# Editing a nanobody against a DUF4367 domain-containing protein

The target is a DUF4367 domain-containing protein from *Methanobrevibacter smithii*.

Target sequence: MINGYEQDYESIINEDSTNLYGDPIHSYTVSFNGEDGSVTISIMTRYSEPFTQEDALDAGSNNQYMTSTVENIGGKTGKLVEDRSLGHSEYSFWYVEDGVEIVIDSDSVDKIEYVISNAN

Starting nanobody, numbered sequentially along the chain: QVQLQESGGGLVQAGGSLRLSCTVSGRTRSTSYVGWFRQAAGKGREFVAAMNWYNDDTYHTDSVKGRFTISKDSAKNTMYLQMNSLKPEDTAVYYCAHILRISPSSGDLPISNWGQGTQVTVSS

Modelled complex:
């Protein structure tokens, strides 16, 4: 539950799959809608071995469309990826907590910080 | 939410070819990575291939590299998976997926929506 946001129950993805390298992953993805837009949270568990902080910090690319930097947001150290492919900035913040990889997608870093600070 | 509709599945003999289509609709705030997963009987969904809709970067799992090609037709809002040199082990339900982000380093790709799937059966 995130104050100021409503969970979009039709957005929920809760399924097993493999990632690019064939690792078996459980993914839970949900969007929350607020007055100023939405935030999407993805929670990924790797069955073969826990995710490490290094997995999250290696996220993203640096090219003409994307900039990625290590940041501390809401007390979590992770990789902030800015994607400009659509002509405006979209952000994802990747971090690991207790072996679980968490990605928060939003059009602003302030919303990502708010979600980290206020999600229960 | 992005909506996804697959078509083009069927029965084909080993060594044959098939082209799958995925029509993409709906509005999204983020980039459009669209990809293919497959699910063989009794197994989980396996990543097959994906592409970035805007910059044309492509990704393939090793087992299909060189045999499967992902492409798009932007005018038709359609992604294709061209499958050549098909093997019985390619038999599966193939799902189109909208992918929020791809990390080339970790390999992770959070998924926001799935299509309903199309059956591909490769007979020996």

Every structure and outcome here is a computed prediction rather than a measurement.

## 1. Positions 29, 54 and 55

Scoring of R to K at position 29, Y to R at 54 and N to D at 55 places this mutant level with the starting design in predicted binding. In CDR1, K29 keeps the contact with target E90 and adds a salt bridge to target D105. CDR2, however, largely lets go of target Y65, S85 and L86. These changes may cancel, and the starting design remains the current lead.

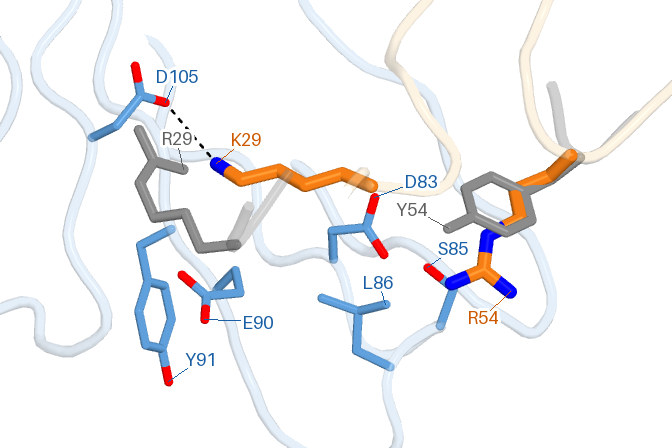
R to K at 29 and Y to R at 54 near target D83, S85, E90 and D105, with old side chains gray, new ones orange and target residues blue. These views use one predicted model apiece and draw its polar contacts as dashes; the description keeps to bonds found in a majority of the models.

## 2. Position 104

Under P to V at position 104, predicted affinity holds steady. This CDR3 residue hydrogen-bonds to target Y21 through its backbone in both versions, so its side chain probably matters little. The edit is not kept.

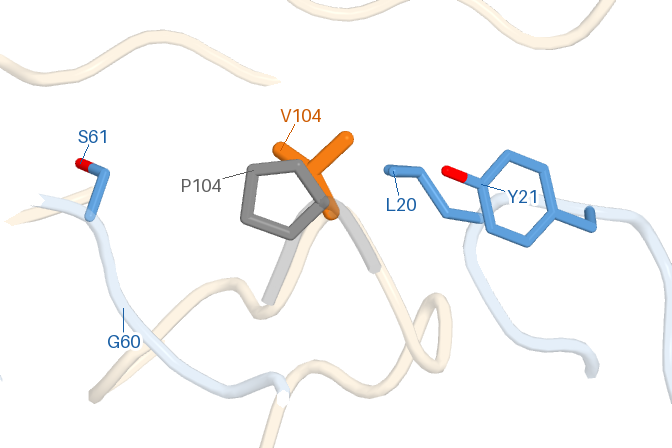
P to V at 104 beside target L20 and Y21.

## 3. Position 103

With S to N at position 103, predicted binding far surpasses that of the current lead. In CDR3, serine simply rests against target W94. Asparagine keeps that contact, adds target A59, and hydrogen-bonds to target E101 and the backbone of target D55. Its longer amide side chain seems to span a gap that serine cannot. This mutant becomes the current lead.

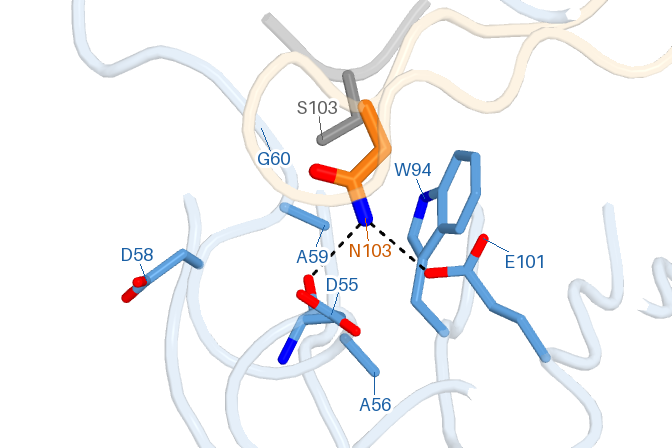
S to N at 103 among target D55, A59, W94 and E101.

## 4. Position 106

Due to S to R at position 106, the modelled interaction is undermined. This CDR3 serine lies against target F51 and hydrogen-bonds to target E101. Arginine trades those contacts for salt bridges to target D55 and D58, and binder N103 also loses its bond to target E101. The compact polar network appears to be worth more than the new charge pairs, and S106 stays.

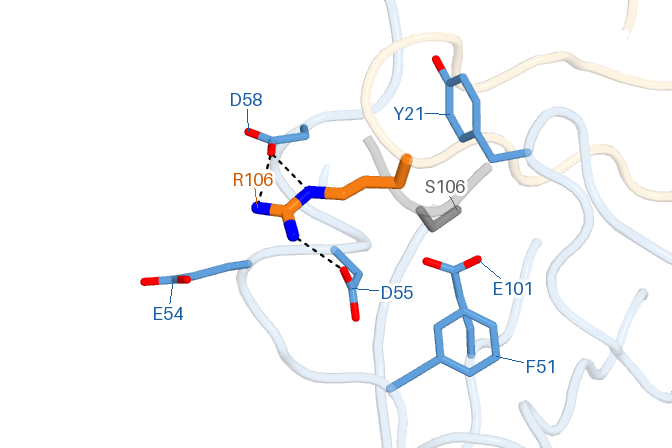
S to R at 106 near target F51, D55, D58 and E101.

## 5. Positions 100, 107 and 108

For L to F at position 100, G to F at 107 and D to T at 108, the computed call is far worse. The pose shifts, and these CDR3 positions lose, respectively, packing against target T40, a backbone hydrogen bond with target L20, and contacts with target N19, M44, F51 and E101. No single edit can be blamed, and none is kept.

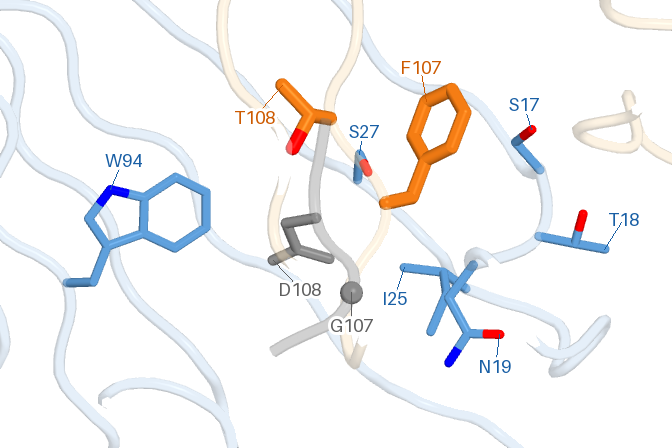
G to F at 107 and D to T at 108 near target S17, T18, I25 and W94.

## 6. Positions 52, 55 and 105

The binder bearing N to S at position 52, N to G at 55 and S to Q at 105 is predicted to engage the target less tightly than the current lead does. In CDR2, G55 gives up target Y65. In CDR3, Q105 still meets target D58, but its neighbors N103 and S106 lose their hydrogen bonds to target E101. Either loss could matter, and the edits are dropped.

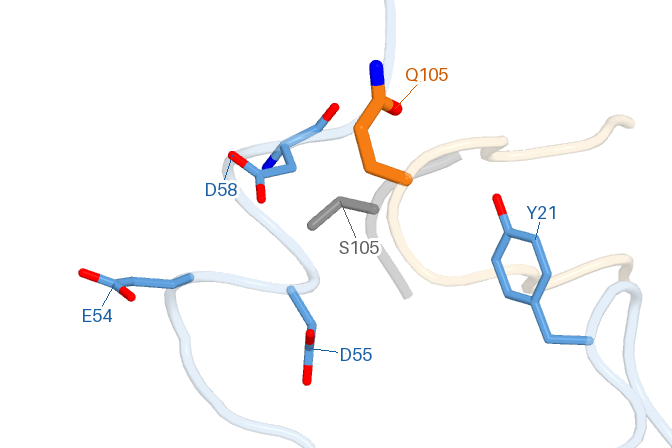
S to Q at 105 beside target D55 and D58.

## 7. Positions 29, 107 and 112

Scoring of R to K at position 29, G to I at 107 and S to Q at 112 places predicted binding level with the current lead's. K29 lacks the arginine's salt bridge to target E90, I107 replaces the backbone bond to target L20 with packing, and Q112 stays peripheral. The pose shifts, and new hydrogen bonds from binder S32 and T61 to target D83 and L20 may compensate. The lead is unchanged.

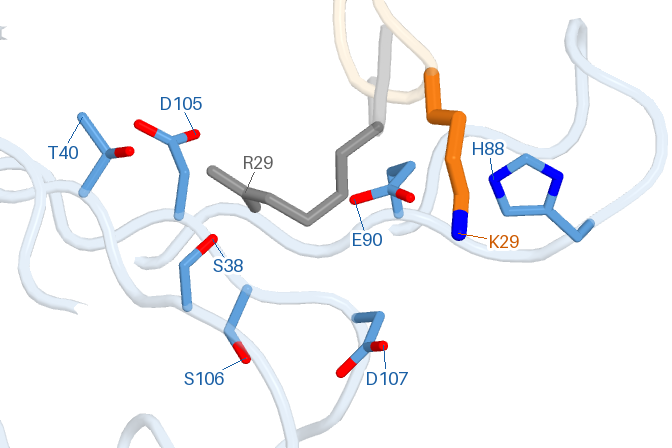
R to K at 29 near target S38, E90 and D105.

## 8. Positions 31 and 105

Under T to S at position 31 and S to K at 105, predicted affinity goes down. Binder S31, in CDR1, still hydrogen-bonds to target D83, and K105 still lies against target D58. The cost may be indirect, since binder N103 and S106 again lose their bonds to target E101. The mutant is set aside.

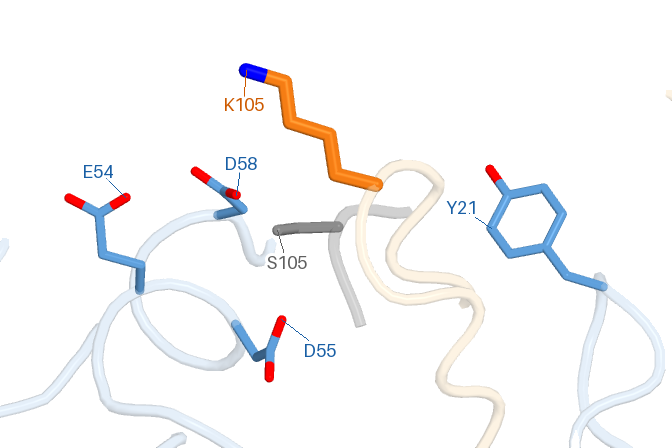
S to K at 105 beside target D55 and D58.

## 9. Position 28

With T to L at position 28, predicted binding trails that of the current lead. This CDR1 threonine has no lasting contact, and leucine only grazes target L86. CDR3 loses hydrogen bonds to target N19 and E101, but the local contacts do not explain why. T28 stays.

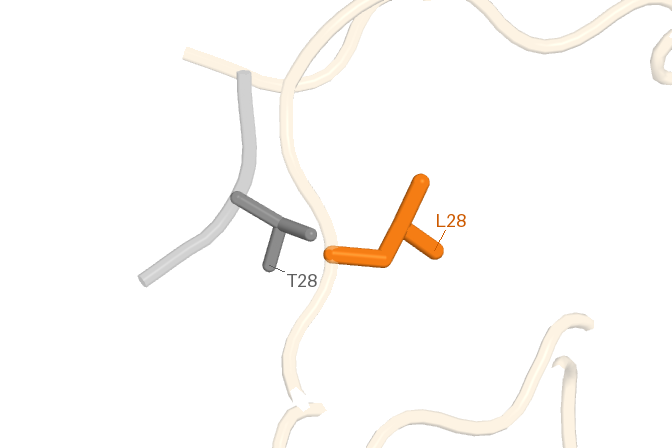
T to L at 28, with no target residue close enough to draw.

## 10. Positions 104 and 108

Due to P to E at position 104 and D to S at 108, the modelled interaction is reinforced. Binder E104 keeps the backbone bond to target Y21. Binder D108 holds a negative charge close to target E101, whereas serine hydrogen-bonds to that carboxylate and still touches target M44. Relief of repulsion is a plausible reason, although neither edit is tested alone. Both enter the current lead.

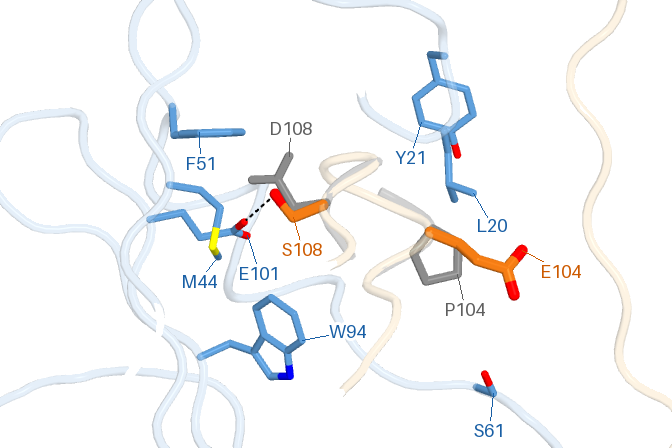
D to S at 108 and P to E at 104 near target Y21, M44 and E101.

## 11. Positions 33, 105 and 109

For Y to V at position 33, S to G at 105 and L to Q at 109, the computed call is worse. Position 33, in CDR1, has no stable contact either way. G105 loses serine's hydrogen bond to the target D55 backbone, while Q109 exchanges hydrophobic packing against target L20 for bonds to the target backbone. Those bonds may not repay the cost of taking an amide out of water. None of the edits is kept.

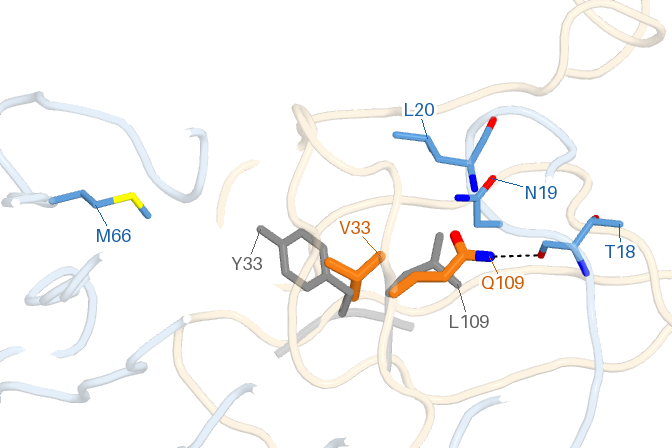
L to Q at 109 and Y to V at 33, with target T18, N19, L20 and M66.

## 12. Position 106

The binder bearing S to L at position 106 is predicted to engage the target far less tightly than the current lead does. Leucine puts hydrocarbon against target E101 where serine offers a hydrogen bond, and binder N103 loses its bonds to target D55 and E101. As with arginine, a larger side chain seems to disrupt the network. S106 is retained.

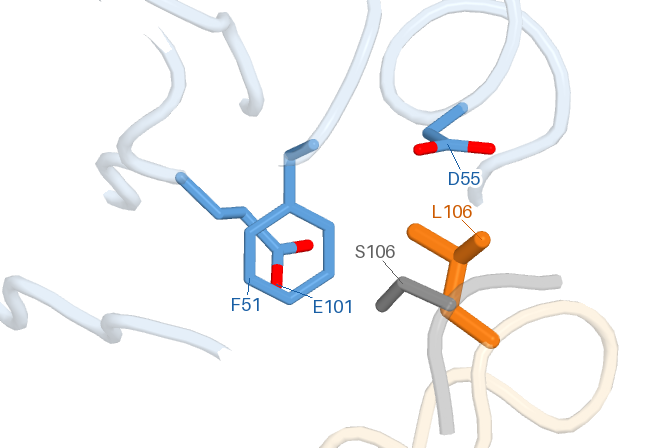
S to L at 106 among target F51, D55 and E101.

## 13. Position 107

Scoring of G to Y at position 107 places predicted binding far below the current lead's. Tyrosine lies against target N19, L20 and Y21, but binder positions 106, 107 and 104 lose their respective backbone bonds to those residues. Glycine probably permits the close approach this pose needs; the mutant that tolerates isoleucine binds in a shifted pose with other edits. G107 stays.

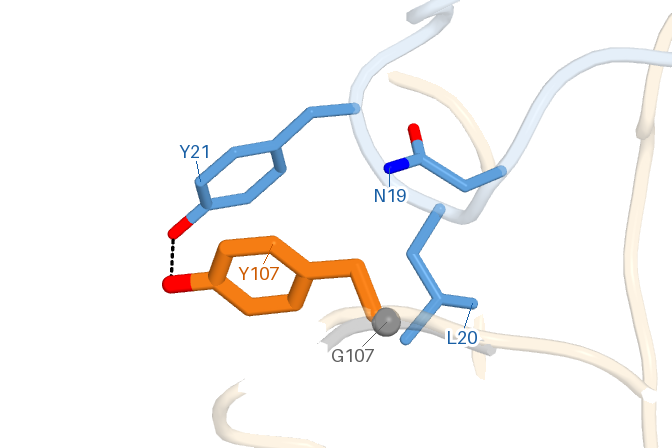
G to Y at 107 against target N19, L20 and Y21.

## 14. Positions 31, 101 and 105

Under T to S at position 31, R to G at 101 and S to K at 105, predicted affinity goes up. In CDR3, G101 gives up arginine's salt bridge to target D105 and most of its packing, while K105 lies against target D55 and D58. In CDR1, S31 loosens from target D83, but S32 gains hydrogen bonds to target D83 and S85, and Y33 meets target M66.

Removing arginine may let CDR1 settle differently. Mutant 8 has the other two edits on a different background, so it does not isolate G101. All three edits enter the current lead.

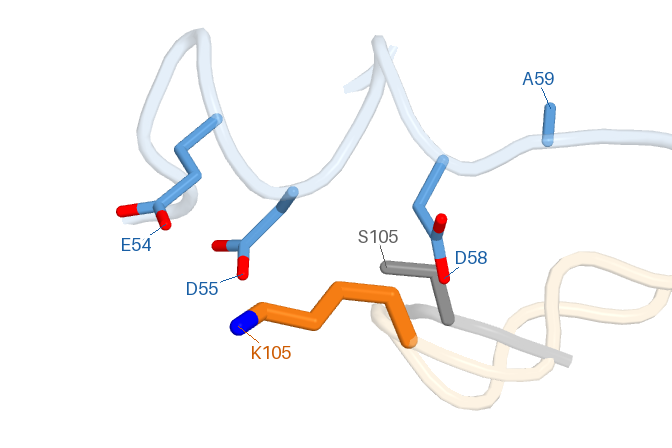
S to K at 105 near target E54, D55, D58 and A59.

## 15. Positions 29 and 107

With R to M at position 29 and G to D at 107, predicted binding trails far behind that of the current lead. Position 29 makes only glancing contact either way. Binder D107 gains a salt bridge to target R46, but loses the backbone bond with target L20 and approaches the like charge of target D55. These costs probably dominate, and the mutant is dropped.

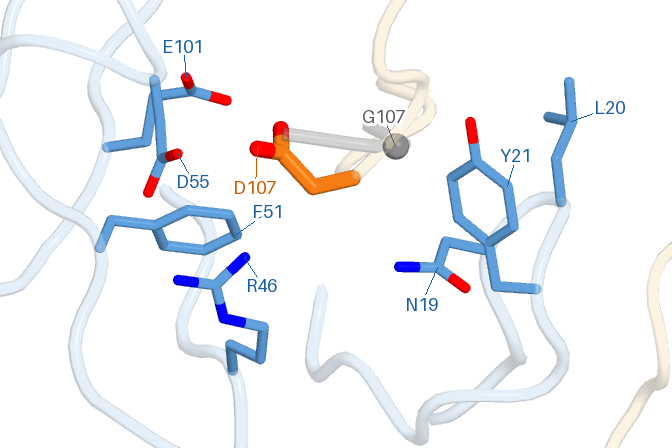
G to D at 107 near target L20, R46 and D55.

## 16. Positions 106, 107 and 111

Due to S to K at position 106, G to L at 107 and I to M at 111, the modelled interaction is severely undermined. In the current lead, these CDR3 residues contact target E101, L20 and I13, respectively. The mutant cannot be placed reliably, so its contacts are unknown, though crowding at 106 and 107 is plausible. The edits are discarded.

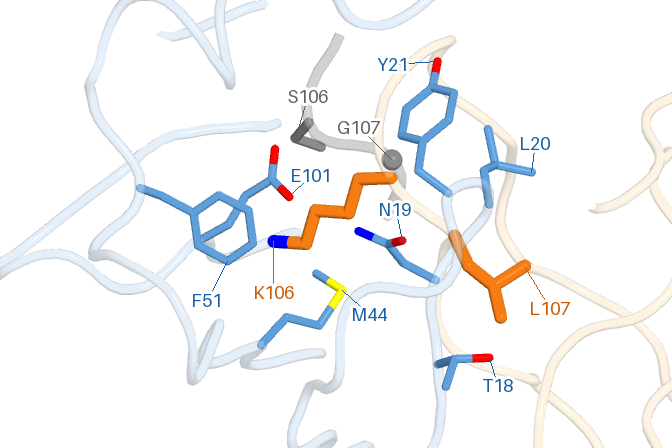
S to K at 106 and G to L at 107, laid onto the earlier pose near target N19, L20, F51 and E101.

## What this target wants from a binder

The best design is mutant 14, predicted to bind far better than the starting nanobody. It carries S31, G101, N103, E104, K105 and S108.

Final sequence: QVQLQESGGGLVQAGGSLRLSCTVSGRTRSSSYVGWFRQAAGKGREFVAAMNWYNDDTYHTDSVKGRFTISKDSAKNTMYLQMNSLKPEDTAVYYCAHILGINEKSGSLPISNWGQGTQVTVSS

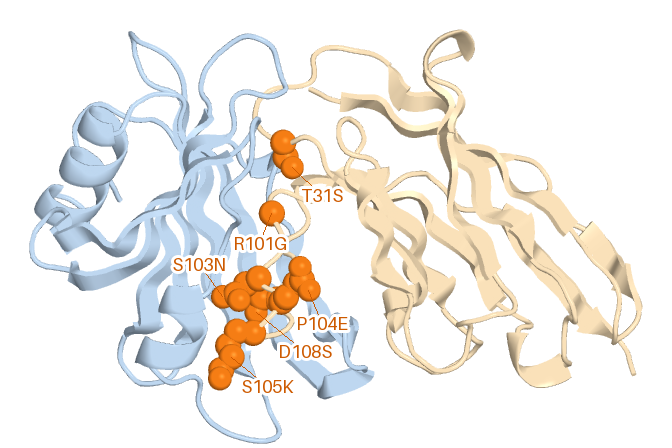
The final complex, with the target pale blue, the binder pale orange and side chains that differ from the start as orange spheres.

The predictions favor a CDR3 that surrounds target E101 with compact, neutral hydrogen-bond donors: asparagine at 103 and serine at 106 and 108. They also favor glycine at 107, whose backbone pairs with target L20, and hydrophobic packing around that leucine from binder F47, Y59, I102 and L109. Binder position 104 works through its backbone and accepts varied side chains.

Around this core, binder P110 covers target M44 and W94, framework R45 and W114 hold target E15, and CDR1 S32 bonds to target D83 and S85. No edit tests these binder positions directly.

The predictions disfavor bulk at binder position 106, most replacements of G107, and probably acidic side chains close to target D55 or E101. In these models, a new salt bridge is a poor trade when it costs the hydrogen bonds that seat CDR3.